# Reading a nanobody interface on a bacterial SCP orthologue domain-containing protein, change by change

The surface covered by this binder is a mix of helix and loop. Acidic side chains are scattered across it, an arginine sits among them, and small residues, mostly alanine and glycine, leave shallow ground between. The target is the bacterial SCP orthologue domain-containing protein from Actinomycetaceae, and the binder is a nanobody, a single antibody domain that makes contact mainly through three loops, CDR1, CDR2 and CDR3.

Every structure and every outcome below was computed, not measured at the bench.

Target sequence: MPGTIESHQAMPLLARAAAGETLEADQARTAARFALRELAQRHPGRSVEVRVPFAGAVQILPGPSHRRGTPPNVVEMAIGVFVDLCVGRSTWDEAVAAGEVSASGVRASLSGLVPLYGDAILARWR

Starting nanobody sequence: QVQLVESGGGSVQAGGSLRLSCAASGSISSILLVGWYRQAPGKQRELVAAITNEGNTYYADFVKGRFTISRDNAKNTVYLQMNSLKPEDTAVYYCKAKPPYDSDTLGRDIYWGQGTQVTVSS

Backbone model:
């Protein structure tokens, strides 16, 4: 059930990160895990895998799922990079240009899917 | 800590050109990425162009070859050459510097300039 107990734990952390605060490692993992699930809920499917080491991995977007013998569509990034994308401190194109994301496969992109949280939503949790 | 000062904004007629400068205190060769953003009234800030410390460049789709980002490490300055300007390019333009991301989950500072106004009249 998204938007209940887990959101009361994660959304204040995401709001703090959006304000530029450094999170402790366990807090950053909590925020990233919640945001990963939100991403998958908003864009259900199995065509692209999004990996955030130590926070988890989700499958997103409609289309063919990876099959043995075809290139996978995989996006991977550190927790801090993912959180910044989710709250709008960085853009997808900026992160790609900076070499902060590993994207493999023709569909491996979060363009248009991030940020997940705008300023108005984050302000409610400050 | 890095301080950024934008300059080169102003008013120009449609079809004209402007060159924006982002001068940094300290060496920008160690900064991972420098980007230009713009914000029009009532709109959200959007990425225009970016250049990495290795010289790789990125341009937003709306640029369509009209702008060129470049850097001069000797002058600690990043430039945005803006040609074929249109009224919809009217905005405050901001320079952003992004240091290398810490692979630990700790945050890092992002540096913004104060902005420079660009106004394009028809």
């Amino acid at each position: 059930m998204p938007g209940t107990i887990e959101s009361h734990q994660a959304m204040p952390l995401l709001a703090r990160a959006a304000a530029g605060e450094t999170l402790e490692a366990d807090q950053a993992r909590t925020a990233a895990r919640f945001a990963l699930r939100e991403l998958a809920q908003r864009h259900p499917g199995r065509s692209v895998e999004v990996r955030v080491p130590f926070a988890g991995a989700v499958q997103i977007l409609p289309g063919p799922s990876h099959r043995r013998g075809t290139p996978p569509n995989v996006v991977e990034m550190a927790i801090g990079v993912f959180v910044d994308l989710c709250v709008g401190r960085s853009t997808w194109d900026e992160a790609v240009a900076a070499g902060e994301v590993s994207a493999s496969g023709v569909r491996a992109s979060l363009s248009g899917l991030v940020p997940l949280y705008g300023d108005a939503i984050l302000a409610r949790w400050r | 800590q890095v301080q950024l000062v934008e300059s080169g904004g102003g008013s120009v007629q449609a079809g004209g050109s402007l060159r924006l400068s982002c001068a940094a205190s300290g060496s920008i060769s160690s900064i991972l990425l420098v980007g230009w953003y713009r914000q029009a009234p009532g709109k959200q800030r959007e990425l225009v162009a970016a250049i990495t410390n290795e010289g790789n460049t990125y341009y937003a789709d709306f640029v369509k070859g009209r702008f060129t980002i470049s850097r001069d490490n000797a002058k600690n300055t990043v430039y945005l050459q803006m040609n074929s300007l249109k009224p919809e390019d009217t905005a405050v333009y901001y320079c952003k510097a992004k240091p290398p991301y810490d692979s630990d989950t700790l945050g890092r500072d992002i540096y913004w300039g104060q902005g420079t106004q660009v106004t394009v009249s028809s």

Numbers count straight along each chain, so the nanobody's do not follow an antibody numbering scheme.

The acidic target residues to remember are Asp84, Asp93, Glu94 and Glu100. Arg89 and Ser90 lie in a loop among them, Ala97 and Ala98 form a small nonpolar patch, and Ala78, Gly80 and Val81 make up another stretch of the surface.

In the starting model, the nanobody's CDR1 residues Leu32 and Leu33 rested against the Ala97/Ala98 region and its acidic neighbors. Tyr58 in CDR2 met Asp93. CDR3 did much of the work: Lys96 paired with Glu94, Lys98 with Glu100 and Arg108 with Asp84, while Tyr101 lay against Gly80 and Val81 and Ile110 against Arg89. From the framework, Tyr37 and Leu47 both touched Glu94.

Each round tested a pair of changes on the reference, meaning the best design so far. A pair that improved on it became the new reference.

## Round 1: K98Q/S103E

Scored K98Q/S103E. Predicted verdict: a large gain, so both changes were carried forward.

Lys98, in CDR3, had held a salt bridge with the target's Glu100 and a hydrogen bond to Ser90. Gln98 has no charge and made only light contact there. Ser103 had no steady partner, and Glu103 came just within reach of Ala78. Elsewhere, the binder's Arg108 added a salt bridge with Glu100 and Leu106 settled against Ala25, while Leu33 lost Ala97. Arg108 may have made the charge of Lys98 dispensable by pairing with the same acid, but the two changes were not separated.

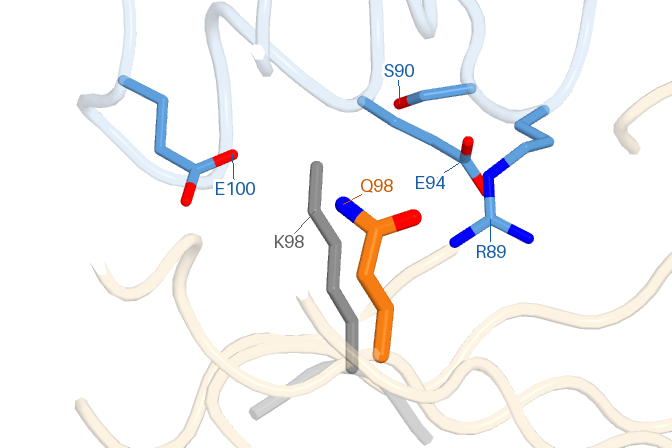
K98Q, with the old side chain in gray, the new one in orange and target residues Arg89, Ser90, Glu94 and Glu100 in blue. Throughout, dashed lines are the polar contacts of just the one model drawn; the text goes by what most predictions agree on, which may be fewer bonds.

## Round 2: L32Y/T105S

Affinity class for L32Y/T105S: predicted to be badly compromised. The reference stayed as it was.

Leu32, in CDR1, had packed against the target's Ala98 and Glu100. Tyr32 kept Ala98 but lost Glu100. In CDR3, Ser105 grazed Thr22 much as Thr105 had. One lost contact seems too little to explain so large a drop, and the model offered no clearer cause.

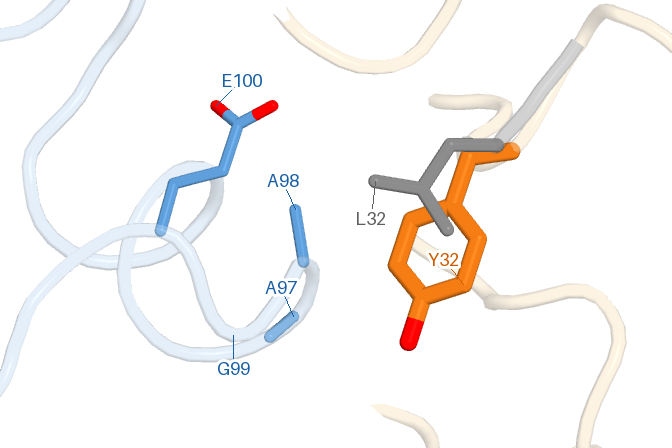
L32Y beside target residues Ala97, Ala98, Gly99 and Glu100.

## Round 3: Q98R/P99D

Here's my read on Q98R/P99D: probably a large loss in predicted affinity. The reference was kept.

On paper Arg98 looked attractive, since it formed salt bridges with the target's Glu94 and Glu100 where Gln98 had made only light contact. Asp99 had no steady contact, whereas Pro99 had brushed Glu100. Meanwhile Leu32 lost its packing on Ala98 and Glu100, and Tyr37 its packing on Glu94. A positive charge at 98 also sits near the target's Arg89, which may have offset some of the benefit. New salt bridges did not guarantee a better prediction.

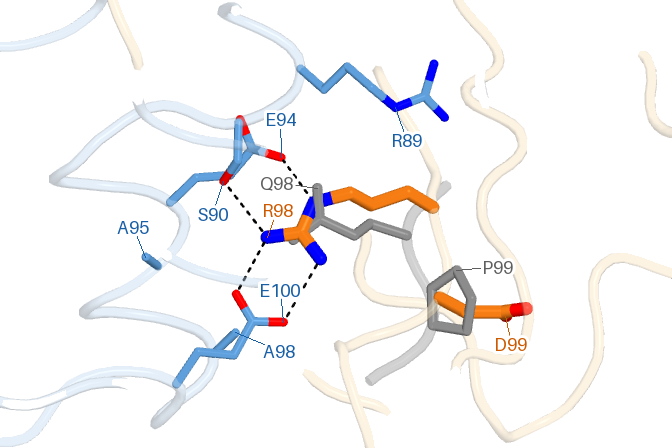
Q98R and P99D with target residues Arg89, Ser90, Glu94, Ala95, Ala98 and Glu100.

## Round 4: G107Y/R108K

Scored G107Y/R108K. Predicted verdict: a large loss, and the reference did not change.

In the reference, Gly107 lightly touched the target's Thr22. Next to it, Arg108 held salt bridges with Asp84 and Glu100, and its backbone hydrogen-bonded to Arg89. With Tyr107 and Lys108 in place, the model could not settle on a reliable binding arrangement, so there are no new contacts to interpret. Lysine keeps the positive charge of arginine, but that alone did not rescue the pair.

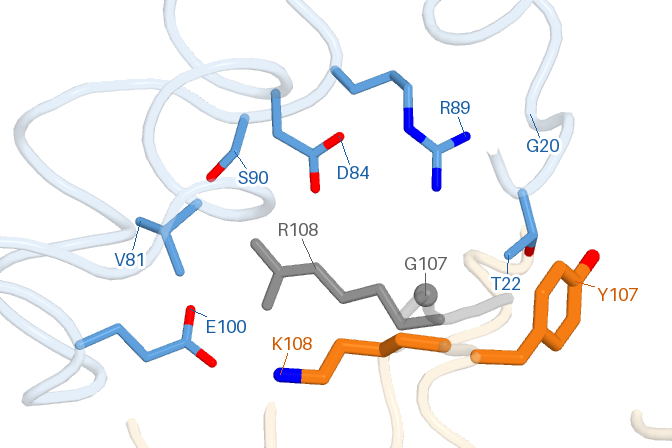
R108K and G107Y laid onto the earlier design's pose, with target residues Gly20, Thr22, Val81, Asp84, Arg89, Ser90 and Glu100.

## Round 5: Y58T/G107H

Affinity class for Y58T/G107H: predicted improved, by a plain margin. Both changes entered the reference.

Tyr58, in CDR2, had packed on the target's Asp93 and hydrogen-bonded to it. The smaller Thr58 gave up that bond but packed against both Asp93 and Ala97. In CDR3, His107 packed on Thr22 and hydrogen-bonded to it. Histidine probably gained this contact because it has a side chain to offer where glycine has none. Thr52 also reached Ala97, and Tyr101 hydrogen-bonded to the backbone of Gly80, though Leu33 lost Ala98. The credit belongs to the pair.

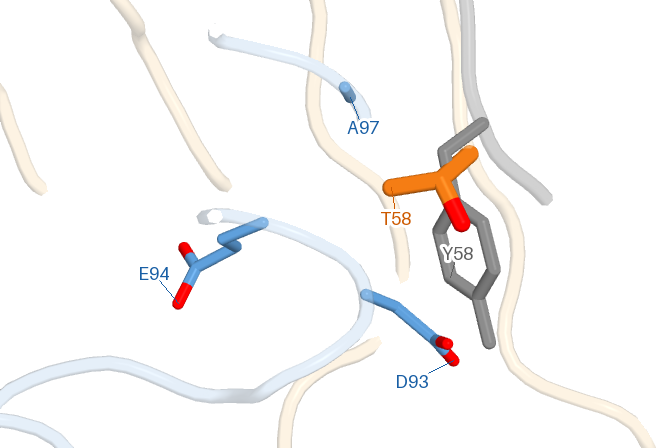
Y58T beside target residues Asp93, Glu94 and Ala97.

## Round 6: A50G/R108K

Here's my read on A50G/R108K: probably a large loss in computed affinity. The reference held.

This time Lys108 could be placed. It kept the salt bridge with the target's Glu100 and the backbone hydrogen bond to Arg89, and gained a hydrogen bond to Ser90, but it lost Asp84. Giving up one of two acidic partners may be part of the cost. In CDR2, Gly50 lost the faint contact Ala50 had made with Glu94, and Glu103 came away from Ala78.

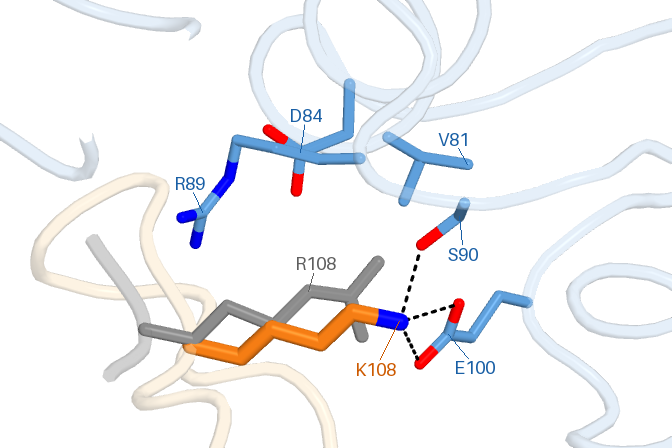
R108K with target residues Val81, Asp84, Arg89, Ser90 and Glu100.

## Round 7: T52V/D102N

Scored T52V/D102N. Predicted verdict: neutral, with no real difference, so the reference was left alone.

Thr52, in CDR2, packed on the target's Ala97, and Val52 covered both Ala97 and Ala98. Valine is the more nonpolar of the two, which suits alanine, yet the extra contact brought no predicted benefit. In CDR3, neither Asp102 nor Asn102 had a steady partner on the target.

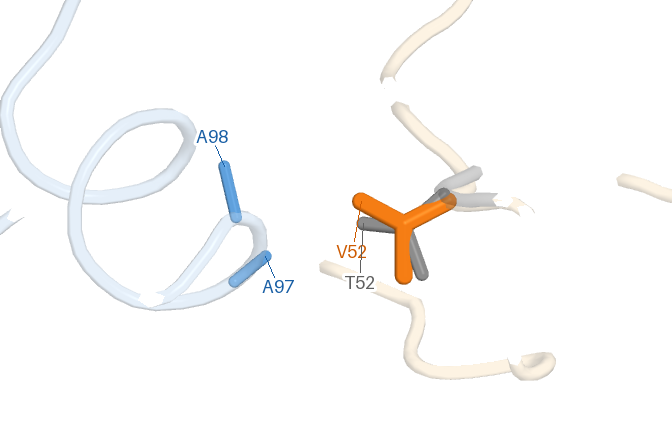
T52V beside target residues Ala97 and Ala98.

## Round 8: N56L/I110T

Affinity class for N56L/I110T: predicted to be heavily compromised. The reference carried on.

Ile110, in CDR3, packed on the target's Arg89, and Thr110 replaced that packing with a hydrogen bond. Threonine is smaller and more polar, so the lost nonpolar bulk may have mattered more than the new bond. Gln98 also lost a hydrogen bond to Ser90. In CDR2, Leu56 stayed on the fringe of Ala97, as Asn56 had.

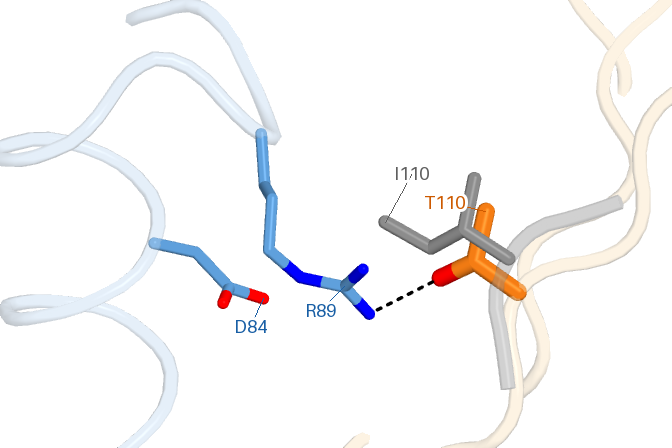
I110T with target residues Asp84 and Arg89.

## Round 9: A50G/Y101F

Here's my read on A50G/Y101F: probably a plain loss in modelled affinity. Neither change was kept.

Tyr101, in CDR3, packed on the target's Ala78, Gly80 and Val81. Its side chain hydrogen-bonded to the backbone of Gly80, and its own backbone bonded to Glu100. Phe101 still packed on Gly80 and Val81, and added Asp84, but lost Ala78 and both hydrogen bonds. Phenylalanine lacks tyrosine's hydroxyl, which probably explains the missing side-chain bond. Gly50 lost its light touch on Glu94, while Glu103 and Leu106 lost Ala78 and Ala25.

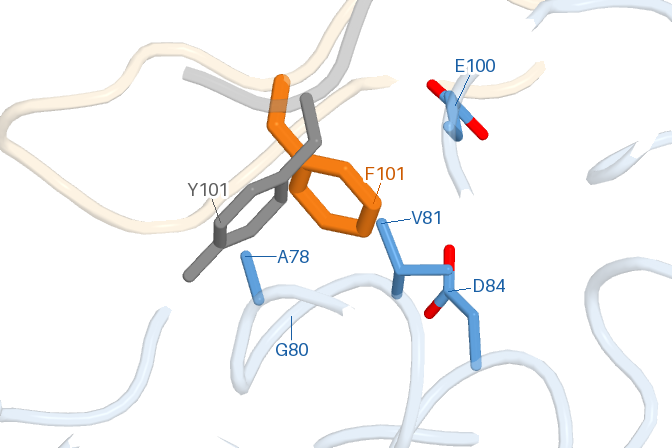
Y101F with target residues Ala78, Gly80, Val81, Asp84 and Glu100.

## Round 10: T58N/E103D

Scored T58N/E103D. Predicted verdict: a large loss, leaving the reference in place.

Thr58 had packed on the target's Asp93 and Ala97, and Glu103 on Ala78. Asn58 and Asp103 are modest substitutions, yet the model gave no dependable placement for the pair. Without one, the contacts cannot say which change did the harm.

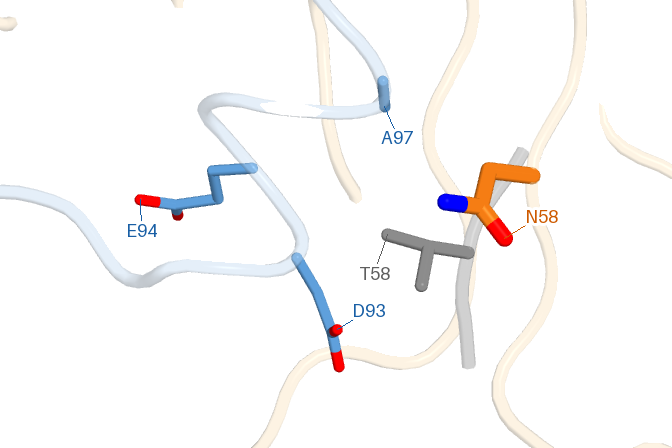
T58N beside target residues Asp93, Glu94 and Ala97.

## Round 11: L32I/T58R

Affinity class for L32I/T58R: predicted to be severely compromised. The reference was retained.

Arg58 formed a salt bridge with the target's Asp93 and still packed on Ala97. Ile32 kept Ala98 but lost Glu100, while Leu33 gained Ala97. These contacts look respectable and do not account for the result. The new charge pair did not bring a predicted gain here either.

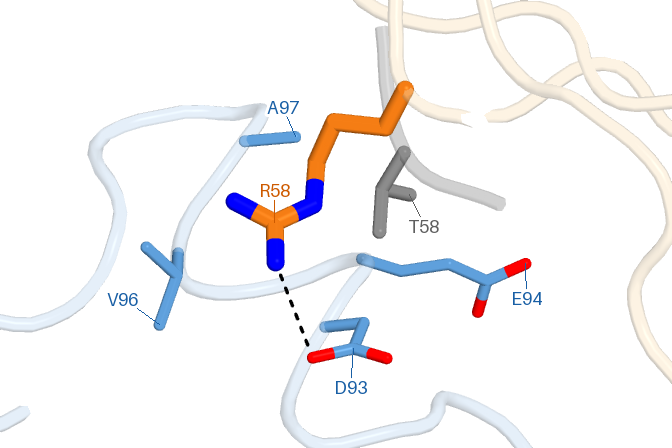
T58R with target residues Asp93, Glu94, Val96 and Ala97.

## Round 12: N53S/T58Y

Here's my read on N53S/T58Y: probably a large loss in predicted affinity. The reference remained.

This round put the starting tyrosine back at 58. Tyr58 regained its hydrogen bond to the target's Asp93 and kept packing there, but lost Ala97. The smaller threonine may sit better beside that small alanine. Position 53 had no steady contact as either asparagine or serine, so the contacts give no evidence about its share.

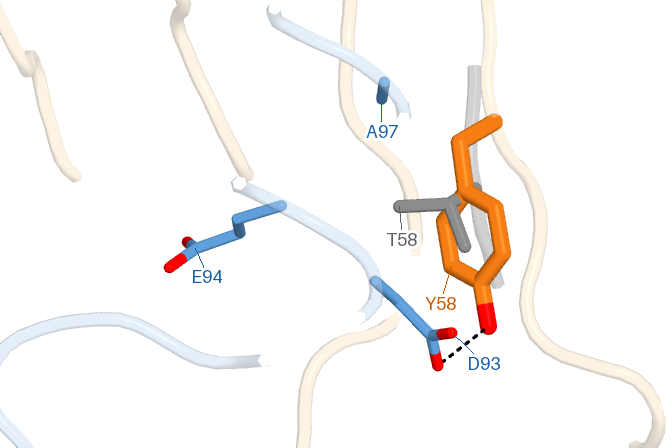
T58Y beside target residues Asp93, Glu94 and Ala97.

## Round 13: N56I/I110R

Scored N56I/I110R. Predicted verdict: a large loss, with no change to the reference.

Ile110 had packed on the target's Arg89, and Asn56 had brushed Ala97. The model lost its confident arrangement when Ile56 and Arg110 came in together. Placing an arginine where the neighbor is already Arg89 invites repulsion between like charges, a likely contributor.

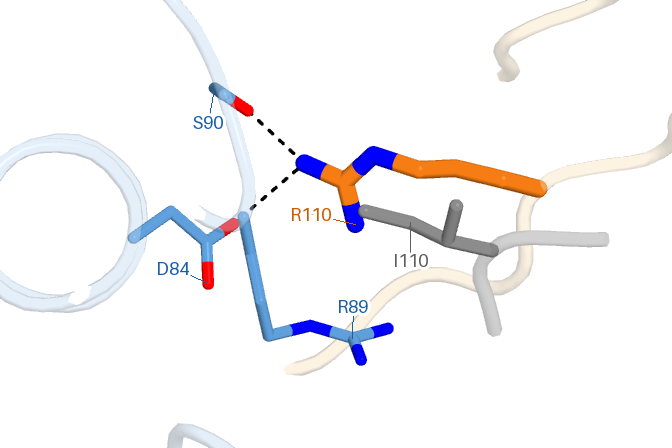
I110R with target residues Asp84, Arg89 and Ser90.

## Round 14: L33D/P100A

Affinity class for L33D/P100A: predicted to be strongly compromised. The reference survived.

Leu33, in CDR1, packed against the target's Glu94, and Pro100, in CDR3, lightly touched Glu100. No trustworthy placement emerged for Asp33 and Ala100. Aspartate brings a negative charge toward Glu94, so repulsion is a reasonable suspect, though P100A was tested alongside it.

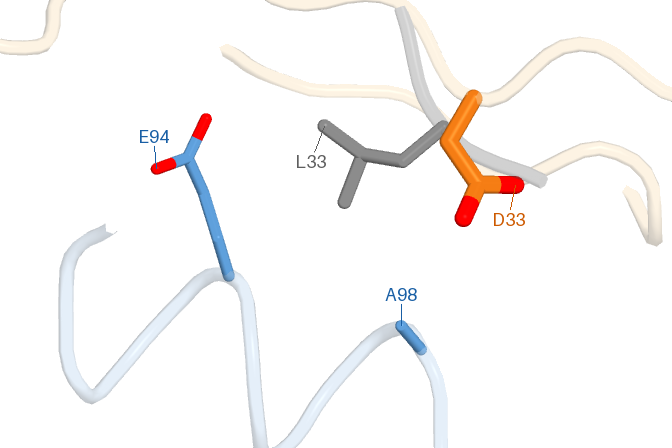
L33D laid onto the earlier design's pose, with target residues Glu94 and Ala98.

## Round 15: A50S/Y101F

Here's my read on A50S/Y101F: probably a large loss in expected affinity. The reference was unchanged.

Ser50 packed on the target's Glu94, more than Ala50 had managed. Phe101 kept Gly80 and Val81 but again lost Ala78 and both hydrogen bonds. The absent hydroxyl probably cost the side-chain bond once more. Thr58 also lost Ala97, and Glu103 lost Ala78.

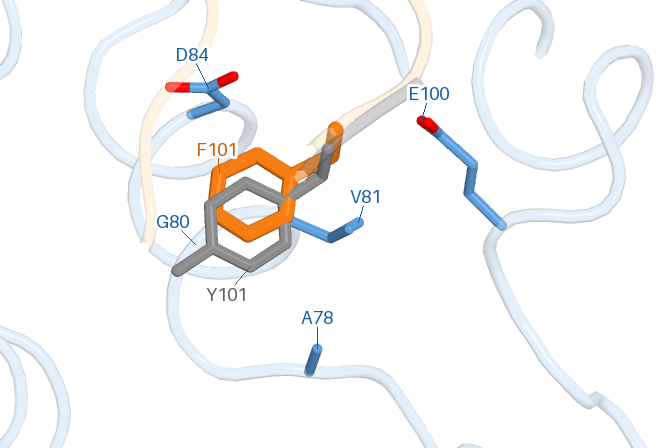
Y101F with target residues Ala78, Gly80, Val81, Asp84 and Glu100.

## Round 16: N56S/Q98R

Scored N56S/Q98R. Predicted verdict: a large loss, and the reference stood.

By now Gln98 held a hydrogen bond to the target's Ser90, and Asn56 sat at the edge of Ala97. With Ser56 and Arg98, the modelled arrangement was no longer reliable. Arginine's positive charge near Arg89 may again have been unwelcome, but the pairing leaves this open.

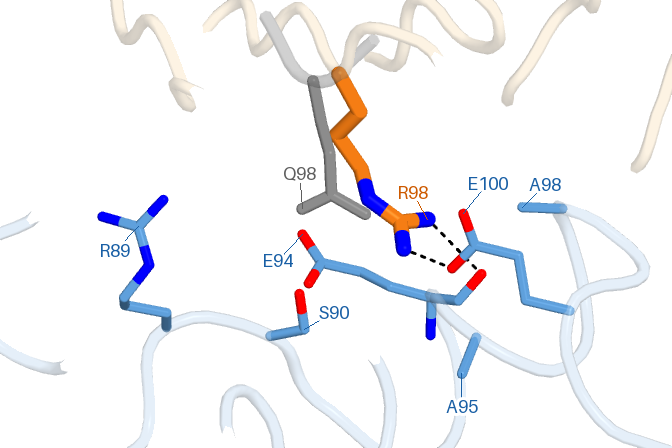
Q98R with target residues Arg89, Ser90, Glu94, Ala95, Ala98 and Glu100.

## Round 17: L32N/P99E

Affinity class for L32N/P99E: predicted improved, by a plain margin. Both changes joined the reference.

Asn32 only skimmed the target's Ala98, giving up the packing Leu32 had made on Ala98 and Glu100. Glu99 came lightly against Glu100, a like charge that hardly explains a gain. Elsewhere, Asn56 formed a hydrogen bond to the backbone of Ala97, while Tyr101 lost its bond to the backbone of Gly80. The new Asn56 bond may have helped, but the contacts do not fully explain the improvement.

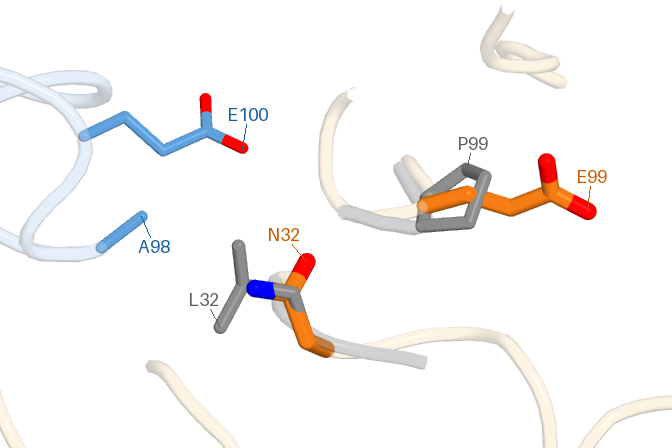
L32N and P99E with target residues Ala98 and Glu100.

## Round 18: K96H/R108K

Here's my read on K96H/R108K: probably a large loss in computed affinity. The reference was not replaced.

Lys96 held a salt bridge with the target's Glu94 and hydrogen-bonded to the backbone of Arg89. Arg108 paired with Asp84 and Glu100. No confident arrangement was found with His96 and Lys108. Histidine is mostly uncharged near neutral pH, so it may be a weaker partner for Glu94, but its effect was not isolated.

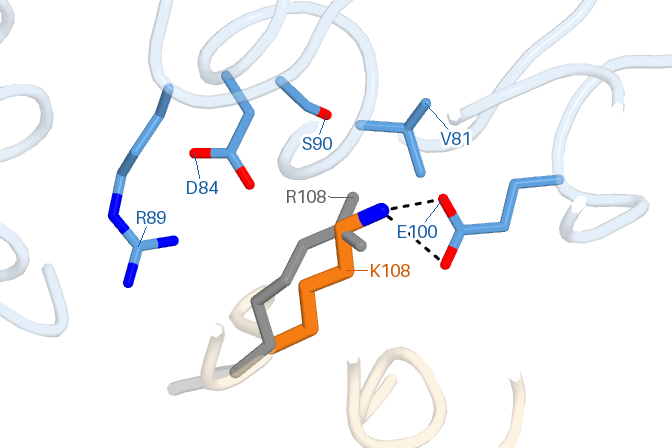
R108K with target residues Val81, Asp84, Arg89, Ser90 and Glu100.

## The best design

The overall best was the reference set in round 17, carrying L32N, Y58T, K98Q, P99E, S103E and G107H. It was predicted to be far better than the start, with a confidently modelled interface.

Final nanobody sequence: QVQLVESGGGSVQAGGSLRLSCAASGSISSINLVGWYRQAPGKQRELVAAITNEGNTTYADFVKGRFTISRDNAKNTVYLQMNSLKPEDTAVYYCKAQEPYDEDTLHRDIYWGQGTQVTVSS

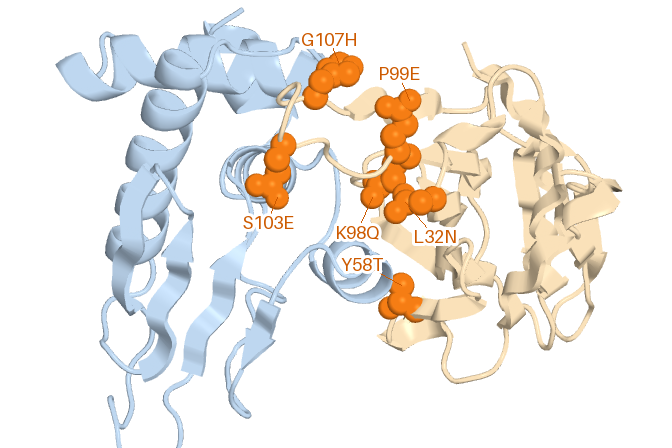
The whole final complex, with the target in pale blue, the binder in pale orange and the side chains that differ from the start as orange spheres.

## What this target wants from a binder

The predictions favor keeping positive charge where it meets the target's acids. Arg108 bridged Asp84 and Glu100, and every pair containing R108K fared far worse, so arginine looks preferable to lysine there. Lys96 served Glu94 well in the model, although its one replacement was tested together with R108K.

More charge was not automatically better. At 98, the pair that brought in neutral glutamine was predicted to gain, and both pairs with arginine lost heavily. At 58, the predictions favor small threonine beside Asp93 and Ala97. Pairs with asparagine, arginine or tyrosine there all did far worse, even when arginine or tyrosine made a polar contact with Asp93.

Tyrosine is favored at 101, where both pairs with phenylalanine lost ground. A nonpolar side chain is favored at 110 against Arg89, and probably at 33 near Glu94, where aspartate arrived with a second change. His107 is worth keeping for its contacts with Thr22, and Glu103 for its packing on Ala78, though each gained its place as part of a pair.

CDR1 position 32 is less clear. Asparagine came in with a predicted gain alongside P99E, while tyrosine and isoleucine appeared in losing pairs. Framework residues Tyr37 and Leu47 touched Glu94 throughout the accepted designs but were never varied, so their importance is untested.

The predictions therefore favor matching the acids selectively, keeping side chains small near Ala97, and avoiding extra positive charge around Arg89 unless the model as a whole supports it.